# Editing a minibinder against a bacterial transcriptional repressor

The binder covers a patch of this bacterial transcriptional repressor made of an exposed β-strand, its neighboring loops and a helix. The binder's first strand pairs with the target's strand, while its second helix lies alongside. Structures and outcomes here both come from prediction, and no affinity has been measured.

Target sequence: MRKTKQRQVVLDIVRSTDAHPTADWVYEQARKVIPNISLGTVYRLLGRLQEEGLVVQLEAGSRKSRFDGQPGPHQHIVCERCGRIADVPDVVDRAATERIEQLTGYRVSTHRVEWFGLCPKCQE

Starting binder: DKKRRNLLVFRVFVIFRLDGKDIEDEDELRRVAEILLEALIGFVRKTFKGYAIVYYEARPLSEEDGVIRYEFILKLIRA

Structure prediction before any mutation:
Amino acid sequence: MRKTKQRQVVLDIVRSTDAHPTADWVYEQARKVIPNISLGTVYRLLGRLQEEGLVVQLEAGSRKSRFDGQPGPHQHIVCERCGRIADVPDVVDRAATERIEQLTGYRVSTHRVEWFGLCPKCQE
Amino acid sequence: DKKRRNLLVFRVFVIFRLDGKDIEDEDELRRVAEILLEALIGFVRKTFKGYAIVYYEARPLSEEDGVIRYEFILKLIRA
Repeated sequence: MRKTKQRQVVLDIVRSTDAHPTADWVYEQARKVIPNISLGTVYRLLGRLQEEGLVVQLEAGSRKSRFDGQPGPHQHIVCERCGRIADVPDVVDRAATERIEQLTGYRVSTHRVEWFGLCPKCQE
Repeated sequence: DKKRRNLLVFRVFVIFRLDGKDIEDEDELRRVAEILLEALIGFVRKTFKGYAIVYYEARPLSEEDGVIRYEFILKLIRA
């Protein structure tokens, strides 16, 4: 029961933001609700949520993993130097998908777009 | 030219699944890449006003389990 509460708290925190938090940030928020929760527990819970398909772990150029609990399709851009992640609109819209289907004769069932570049700070 | 801050470089991976069939035709792969590139160029022009696209490359990377991956490289220079 206590583990189920911890899991829900972590899930709610990841879903409460679109900032693509690190496990450290999630831990800081979680300890406000569950003061004795450990960082290791937060990592384990995020891993379980990812296995369940409720959270997506985003690849970053740095060693720090980022997590996205927001539902629905949206895209991310990752800074190749510092690992900062930002949201971008989905550039493969319905019109593009329809053109691909008409030209190929196949149906596009899913798509995903991953952007990489340099954030404004790293461009300096 | 230069290491000026007015150069933007994007690497974009587009991954999608076609309904139950692998594309083996190079012309078909190229035409899909052209549609995707057109969408990317349109997005970039709308989002990064004051920049001109000076380079683009589209490359099919792999196909596995009905999933097709493309890599695009776009380079923009402030006009």

Each variant is built on and compared with the reference, the best design so far. Edited residues belong to the binder, and the residues they contact belong to the target.

## Lys21 to Leu, Ile35 to Tyr

Lys21, in the loop after the binder's strand, rests on target Tyr106, while helical Ile35 lies against Arg99, Ile100 and Leu103. Predicted binding is essentially unchanged, so the starting design remains the reference.

Leu21 keeps its partner and Tyr35 also reaches Ala96, but binder Val32 leaves target Ile100 and binder Glu38 loses its salt bridge to target Arg99. Gains and losses may cancel.

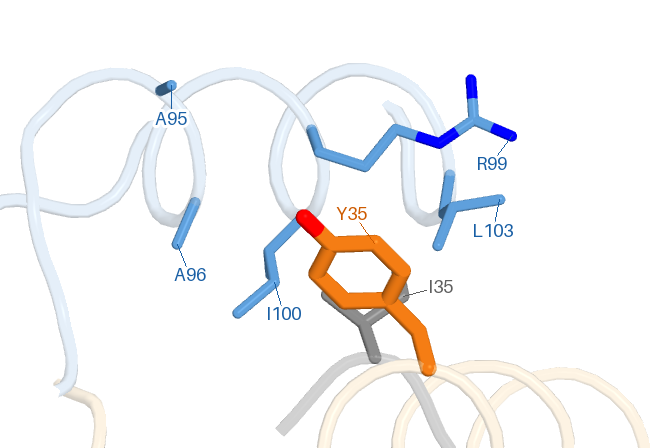
Ile35 to Tyr near target Ala96, Arg99, Ile100 and Leu103, with the old side chain gray, the new one orange and target residues blue. In every panel, a dashed line is a polar contact in that particular model; some don't hold up in repeat predictions, and the text doesn't count them.

## Phe13 to Val, Glu38 to His

Phe13 pairs its backbone with target Glu114 and lays its ring on Phe116; Glu38 makes the salt bridge to Arg99. The edits are computed to be neutral and are not kept.

Val13 retains only the backbone pairing, and His38 finds no lasting partner. Binder Arg11 now covers target Phe116, perhaps compensating for the missing ring.

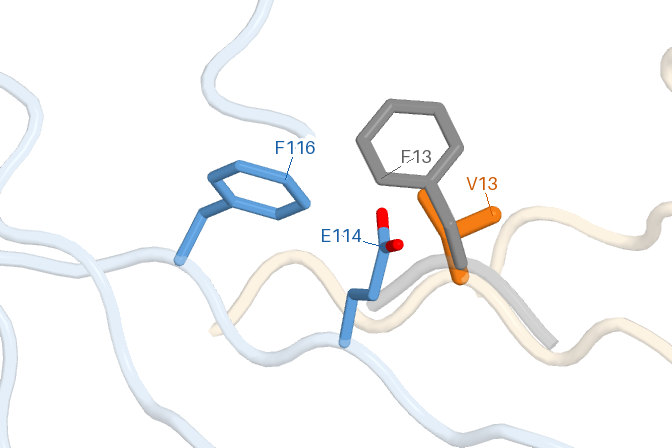
Phe13 to Val beside target Glu114 and Phe116.

## Val14 to Ala, Glu38 to Tyr, Val44 to Ser

Val14 sits on Val113 of the target strand, Glu38 pairs with Arg99, and helical Val44 grazes Trp115. By the model, this variant is about as likely to bind as the reference, which stays.

Ala14 and Ser44 only brush the target, and Tyr38 has no stable contact. New contacts from binder Phe16 and Lys21 to target Val92 and Tyr106, respectively, may offset the losses.

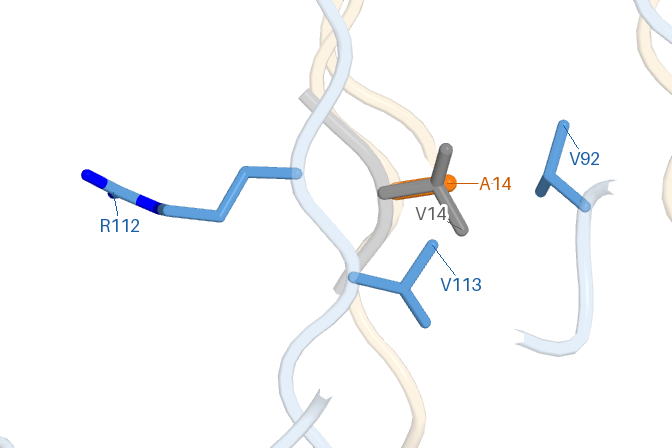
Val14 to Ala near target Val92, Arg112 and Val113.

## Asp19 to Glu, Lys21 to Gly, Asp22 to Thr

In the binder's loop, Asp19 lies against target Arg107 and pairs with its backbone, Lys21 rests on Tyr106, and Asp22 skims that ring. The combination is predicted to improve binding and becomes the reference.

The longer Glu19 keeps Arg107 and reaches Ser109, while Gly21 and Thr22 hardly meet Tyr106. Binder Ile35 leaves target Leu103. Added reach could help, as could a turn eased by glycine, but the edits cannot be separated.

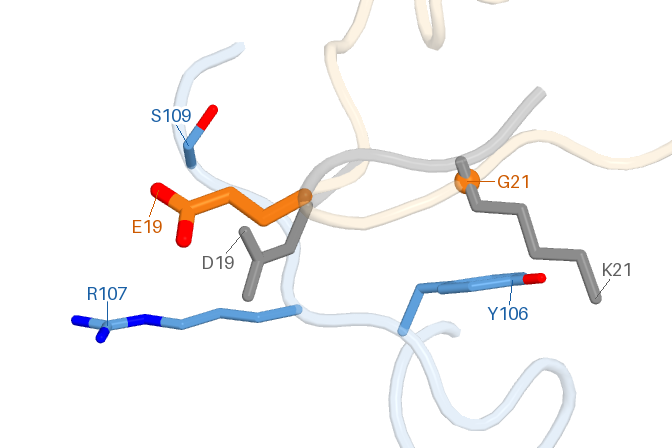
Asp19 to Glu and Lys21 to Gly near target Tyr106, Arg107 and Ser109.

## Phe13 to Leu, Glu28 to Ile, Val44 to Ala

Phe13 meets target Glu114 and Phe116, helical Glu28 grazes Leu103 and Thr104, and Val44 now sits on Trp115. The model sees no real difference, and the reference holds.

Leu13 keeps the backbone pairing but yields target Phe116 to binder Arg11. Ile28 gains Thr104 as Ala44 loses Trp115, plausibly an even trade of peripheral packing.

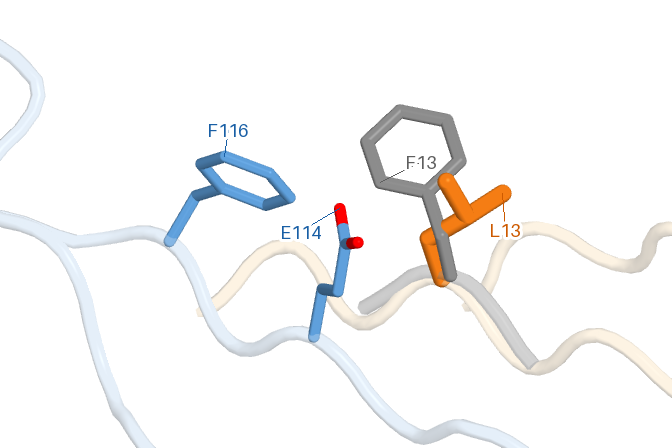
Phe13 to Leu beside target Glu114 and Phe116.

## Val12 to Ile, Phe13 to Leu, Ile15 to Thr

Along the binder's strand, Val12 touches target Trp115, Phe13 meets Glu114 and Phe116, and Ile15 pairs with the backbone of Arg112. Predicted binding stays level, so nothing is carried forward.

The new residues preserve all these contacts. Ile and Thr are both β-branched and suit a strand, which probably helps maintain the pairing.

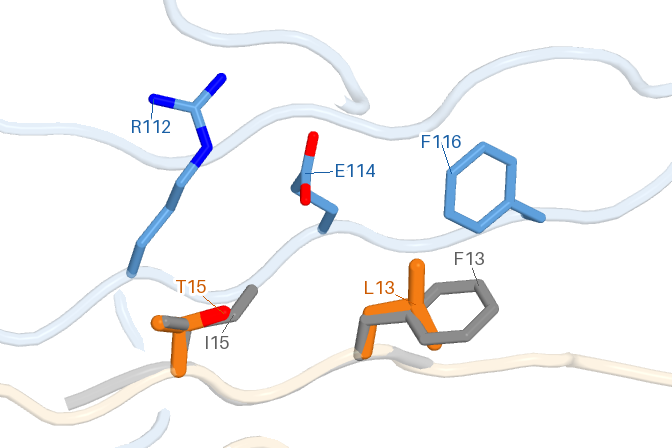
Phe13 to Leu and Ile15 to Thr opposite target Arg112, Glu114 and Phe116.

## Ala39 to Pro, Ala79 to Gln

Ala39, in the binder's second helix, just reaches target Val91; terminal Ala79 has no regular partner. This variant is predicted to bind better and takes over as the reference.

Pro39 settles against Val91 as binder Leu40 withdraws from it, and Gln79 remains unengaged. Binder Arg5 also gains target Gln123. Proline usually strains a helix, but here its ring may fit the nonpolar surface, although its effect is not isolated.

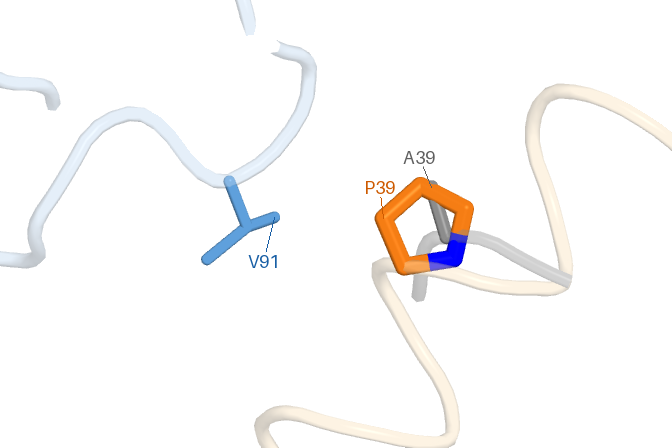
Ala39 to Pro beside target Val91.

## Val9 to Ala, Leu40 to Glu

Val9, on the binder's strand, skims target Phe116 and Gly117, while helical Leu40 lies against Trp115. The pair is computed to be strongly unfavorable and is discarded.

Ala9 remains marginal. Glu40 hydrogen-bonds to Gln75 and presses against Val113 and Trp115, while binder Val14 loses target Val113. The likely cost is a carboxylate stripped of water on a hydrophobic patch, which a hydrogen bond need not repay.

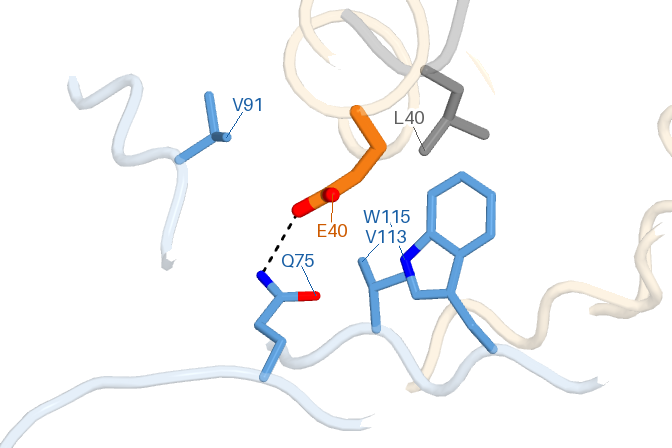
Leu40 to Glu among target Gln75, Val91, Val113 and Trp115.

## Arg11 to Tyr, Val14 to Tyr

Arg11 forms a salt bridge with target Glu80 and pairs with the backbone of Phe116; Val14 sits on Val113. These edits are predicted to impair binding severely, leaving the reference in place.

Tyr11 keeps the pairing and touches Glu80, but cannot match its charge. Tyr14 spreads across Val92, His111 and Val113, while binder Leu18, Leu36 and Val44 lose packing. The lost salt bridge, crowding by Tyr14, or both could be responsible.

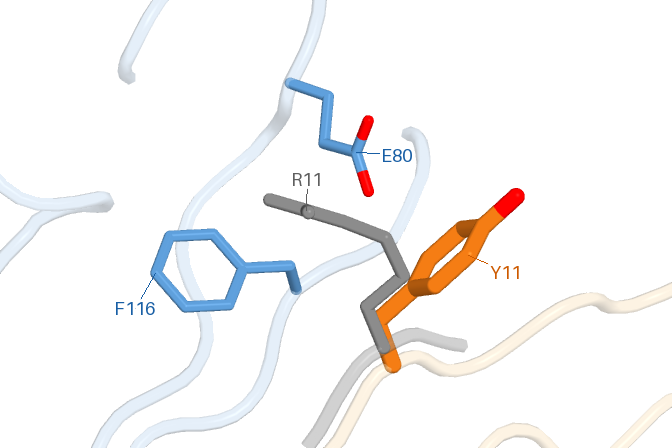
Arg11 to Tyr beside target Glu80 and Phe116.

## Glu38 to Val, Leu40 to Val

Glu38 pairs with target Arg99, and Leu40 lies against Trp115. The computed outcome is a tie, and the reference is retained.

Val38 has no lasting contact, again suggesting that this salt bridge is dispensable. Val40 only brushes Val91 and Trp115, so shrinking this side chain seems easier to tolerate than charging it.

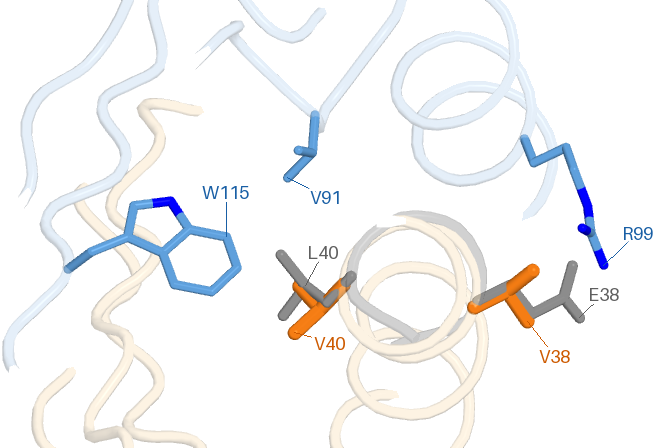
Leu40 to Val and Glu38 to Val near target Val91, Arg99 and Trp115.

## Thr22 to Val, Glu38 to Asp

Thr22 grazes target Tyr106 from the loop, and Glu38 pairs with Arg99. The variant is predicted to bind about equally well and is set aside.

Val22 is just as peripheral, and the shorter Asp38 still makes the salt bridge. Binder Leu18 loses target Val108, apparently at little cost.

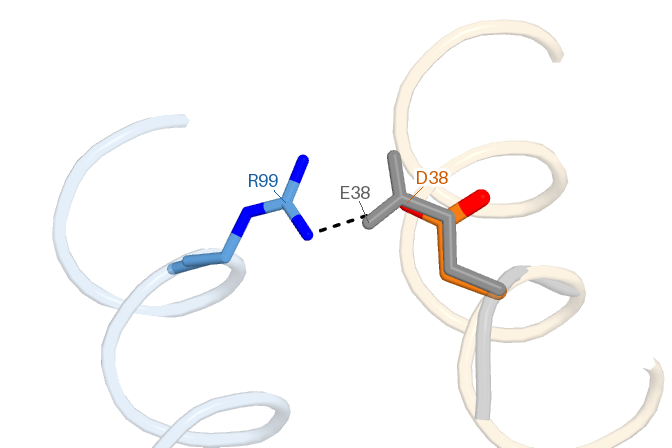
Glu38 to Asp facing target Arg99.

## Arg17 to Ser, Glu19 to Asp

At the end of the strand, Arg17 pairs with the backbone of target Ser109 and Thr110; Glu19 pairs with Arg107 and touches Ser109. Modelled binding hardly moves, and the reference stands.

Ser17 keeps the pairing and adds hydrogen bonds to both partners. Asp19 keeps its backbone bond and shifts its packing to Arg107. The unchanged main chain probably matters most here.

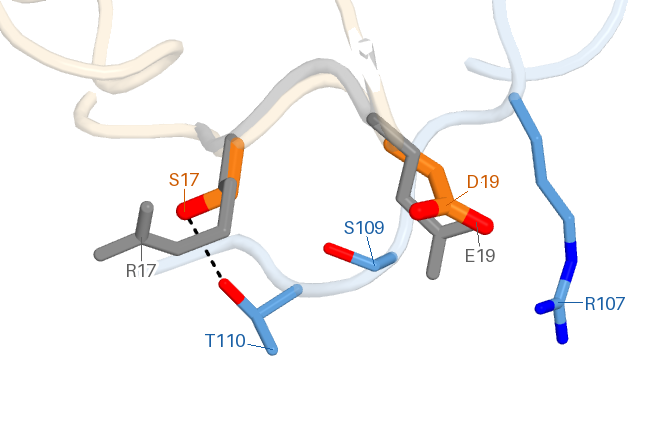
Arg17 to Ser and Glu19 to Asp along target Arg107, Ser109 and Thr110.

## Glu19 to Leu, Phe43 to Leu

Glu19 meets target Arg107 and Ser109, while helical Phe43 covers Val88, Pro89, Val91 and Trp115. The edits prove neutral in the model and are dropped.

Leu19 retains both partners, suggesting that this position needs no negative charge. Leu43 loses Val88 but reaches the rest of the patch, so an aliphatic side chain appears adequate.

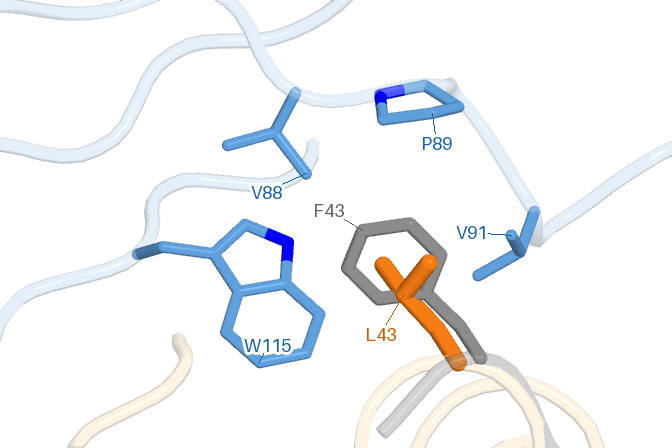
Phe43 to Leu against target Val88, Pro89, Val91 and Trp115.

## Phe16 to His, Leu18 to Val, Leu40 to Gln

Phe16 nestles among target Ile100, Val108 and His111, Leu18 touches Tyr106 and Val108, and Leu40 lies against Trp115. By the model, this variant is far less likely to bind, and it is not kept.

The binder cannot be placed reliably, so its new contacts are unknown. Making positions 16 and 40 polar while shortening 18 plausibly weakens hydrophobic packing at both ends of the interface, but no edit can be singled out.

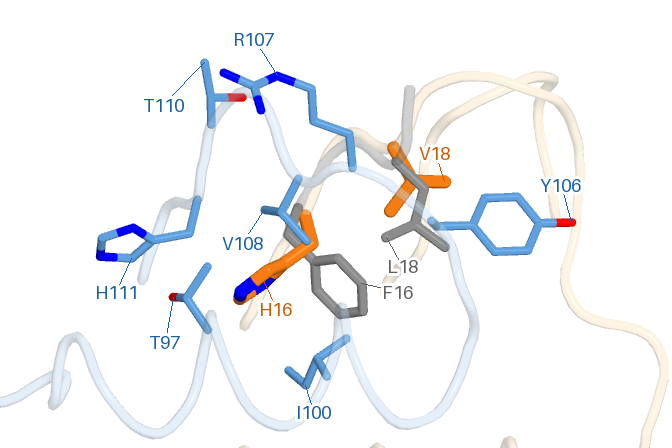
Phe16 to His and Leu18 to Val, with target Ile100, Tyr106, Val108 and His111.

## Val12 to Ile, Phe43 to Tyr

Val12 touches target Trp115 from the strand, and Phe43 covers Val88, Pro89, Val91 and Trp115 from the helix. Together the edits are computed to be favorable, giving a new reference.

Both residues keep the same partners, so the contacts do not explain the gain. Slightly larger side chains may fit more snugly around Trp115, though Ile12 brought no evident benefit alongside Leu13 and Thr15 earlier.

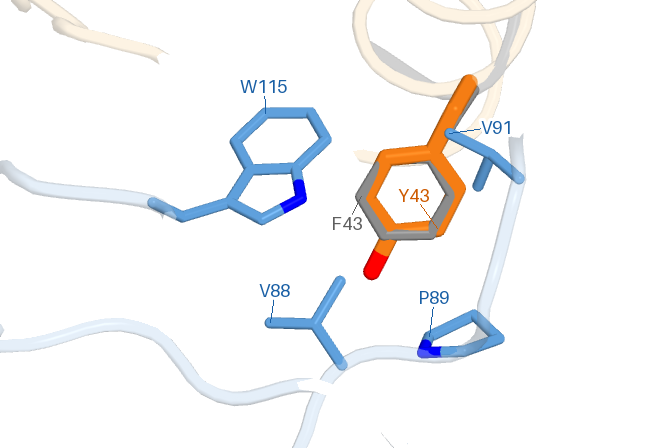
Phe43 to Tyr against target Val88, Pro89, Val91 and Trp115.

## Leu8 to Lys, Phe13 to Leu

Leu8, at the start of the strand, touches target Gln123; Phe13 meets Glu114 and Phe116. The model rates this variant more likely to bind, and it becomes the reference.

Lys8 hydrogen-bonds to Gln123, Leu13 keeps both partners, and binder Arg11 joins it on target Phe116. Since earlier variants containing Leu13 were neutral, the better polar match at position 8 is the likelier cause, though it is not tested alone.

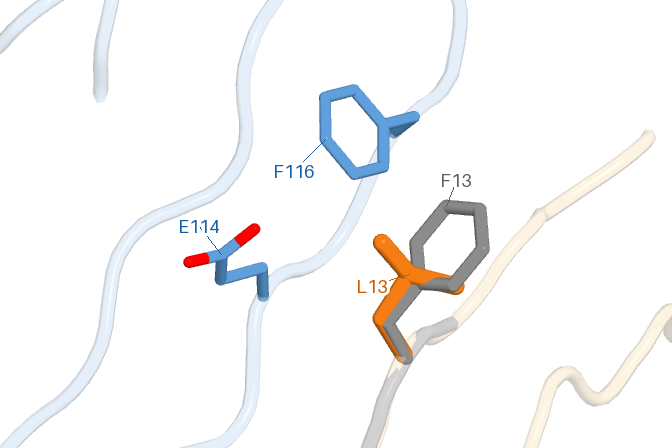
Phe13 to Leu beside target Glu114 and Phe116.

## Ile15 to Ala, Glu28 to Ile, Lys46 to Glu

Ile15 pairs with the backbone of target Arg112; on the helix, Glu28 skims Leu103 and Thr104, and Lys46 has no regular partner. Predicted binding is much the same, so the reference carries on.

Ala15 preserves the pairing, suggesting that this position contributes mainly its backbone. Ile28 settles on Leu103 without evident benefit, and Glu46 stays unengaged.

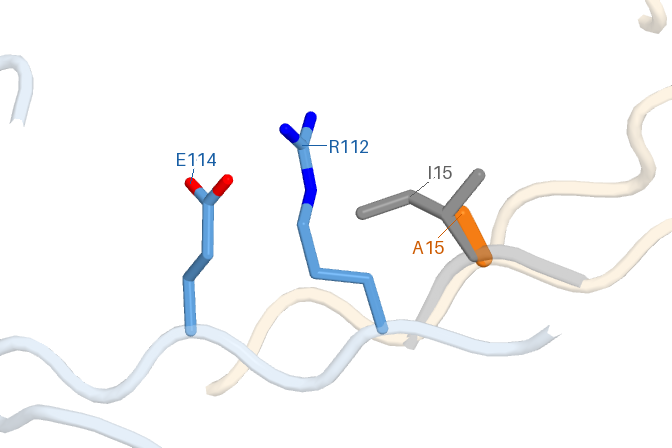
Ile15 to Ala opposite target Arg112 and Glu114.

## Ile12 to His, Glu38 to Asp

Ile12 lies against target Trp115, and Glu38 pairs with Arg99. This variant is predicted to bind much worse and is not adopted.

His12 still touches Trp115 and Asp38 keeps the salt bridge, but binder Phe10 loses its hold on target Trp115. Because Asp38 was tolerated earlier, the likely cause is a polar imidazole unsettling the hydrophobic cluster.

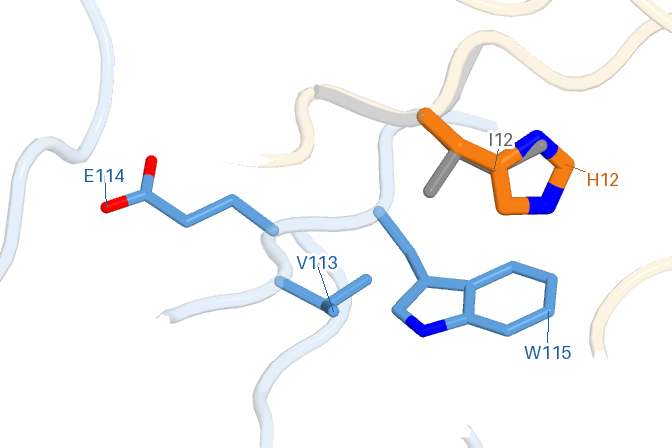
Ile12 to His near target Val113, Glu114 and Trp115.

## The resulting design

The best design comes from the variant with Leu8 to Lys and Phe13 to Leu. It also carries Ile12, Glu19, Gly21, Thr22, Pro39, Tyr43 and Gln79. It is predicted to bind far better than the start, with a confidently modelled interface.

Final binder: DKKRRNLKVFRILVIFRLEGGTIEDEDELRRVAEILLEPLIGYVRKTFKGYAIVYYEARPLSEEDGVIRYEFILKLIRQ

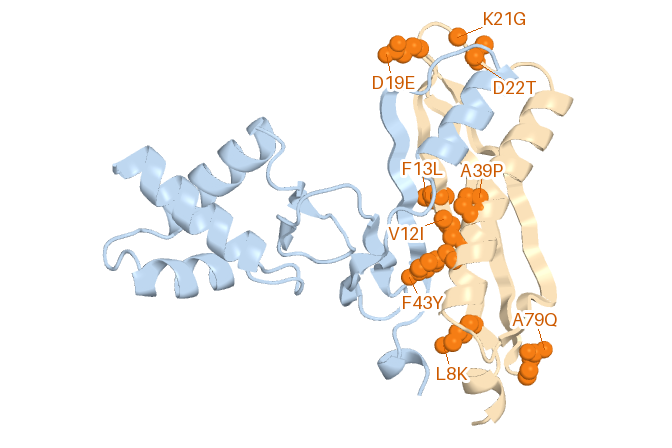
The final complex, with the target pale blue, the binder pale orange and side chains that differ from the start as orange spheres.

## What this target wants from a binder

The predictions favor a strand that pairs along target Arg107 to Phe116, using the backbone of binder positions 11, 13, 15, 17 and 19. Side chains at the last four can vary considerably. Arg11 is worth retaining opposite target Glu80, and Lys8 appears to suit target Gln123.

They also favor hydrophobic packing around target Val91, Val113 and Trp115: binder Phe10, Val or Ile at 12, a small residue at 14, Leu or Val at 40, and Tyr, Phe or Leu at 43, with Pro39 accommodated nearby. Toward the other end, binder Phe16 and Leu18 cover target Val108, His111 and Tyr106, while binder Val32, Ile35 and Leu36 cover target Ile100. The salt bridge from binder Glu38 appears optional.

The edits to avoid, each inferred from variants with several changes, are polar or charged side chains at binder positions 12, 16 and 40, a bulky ring at 14, and loss of the positive charge at 11.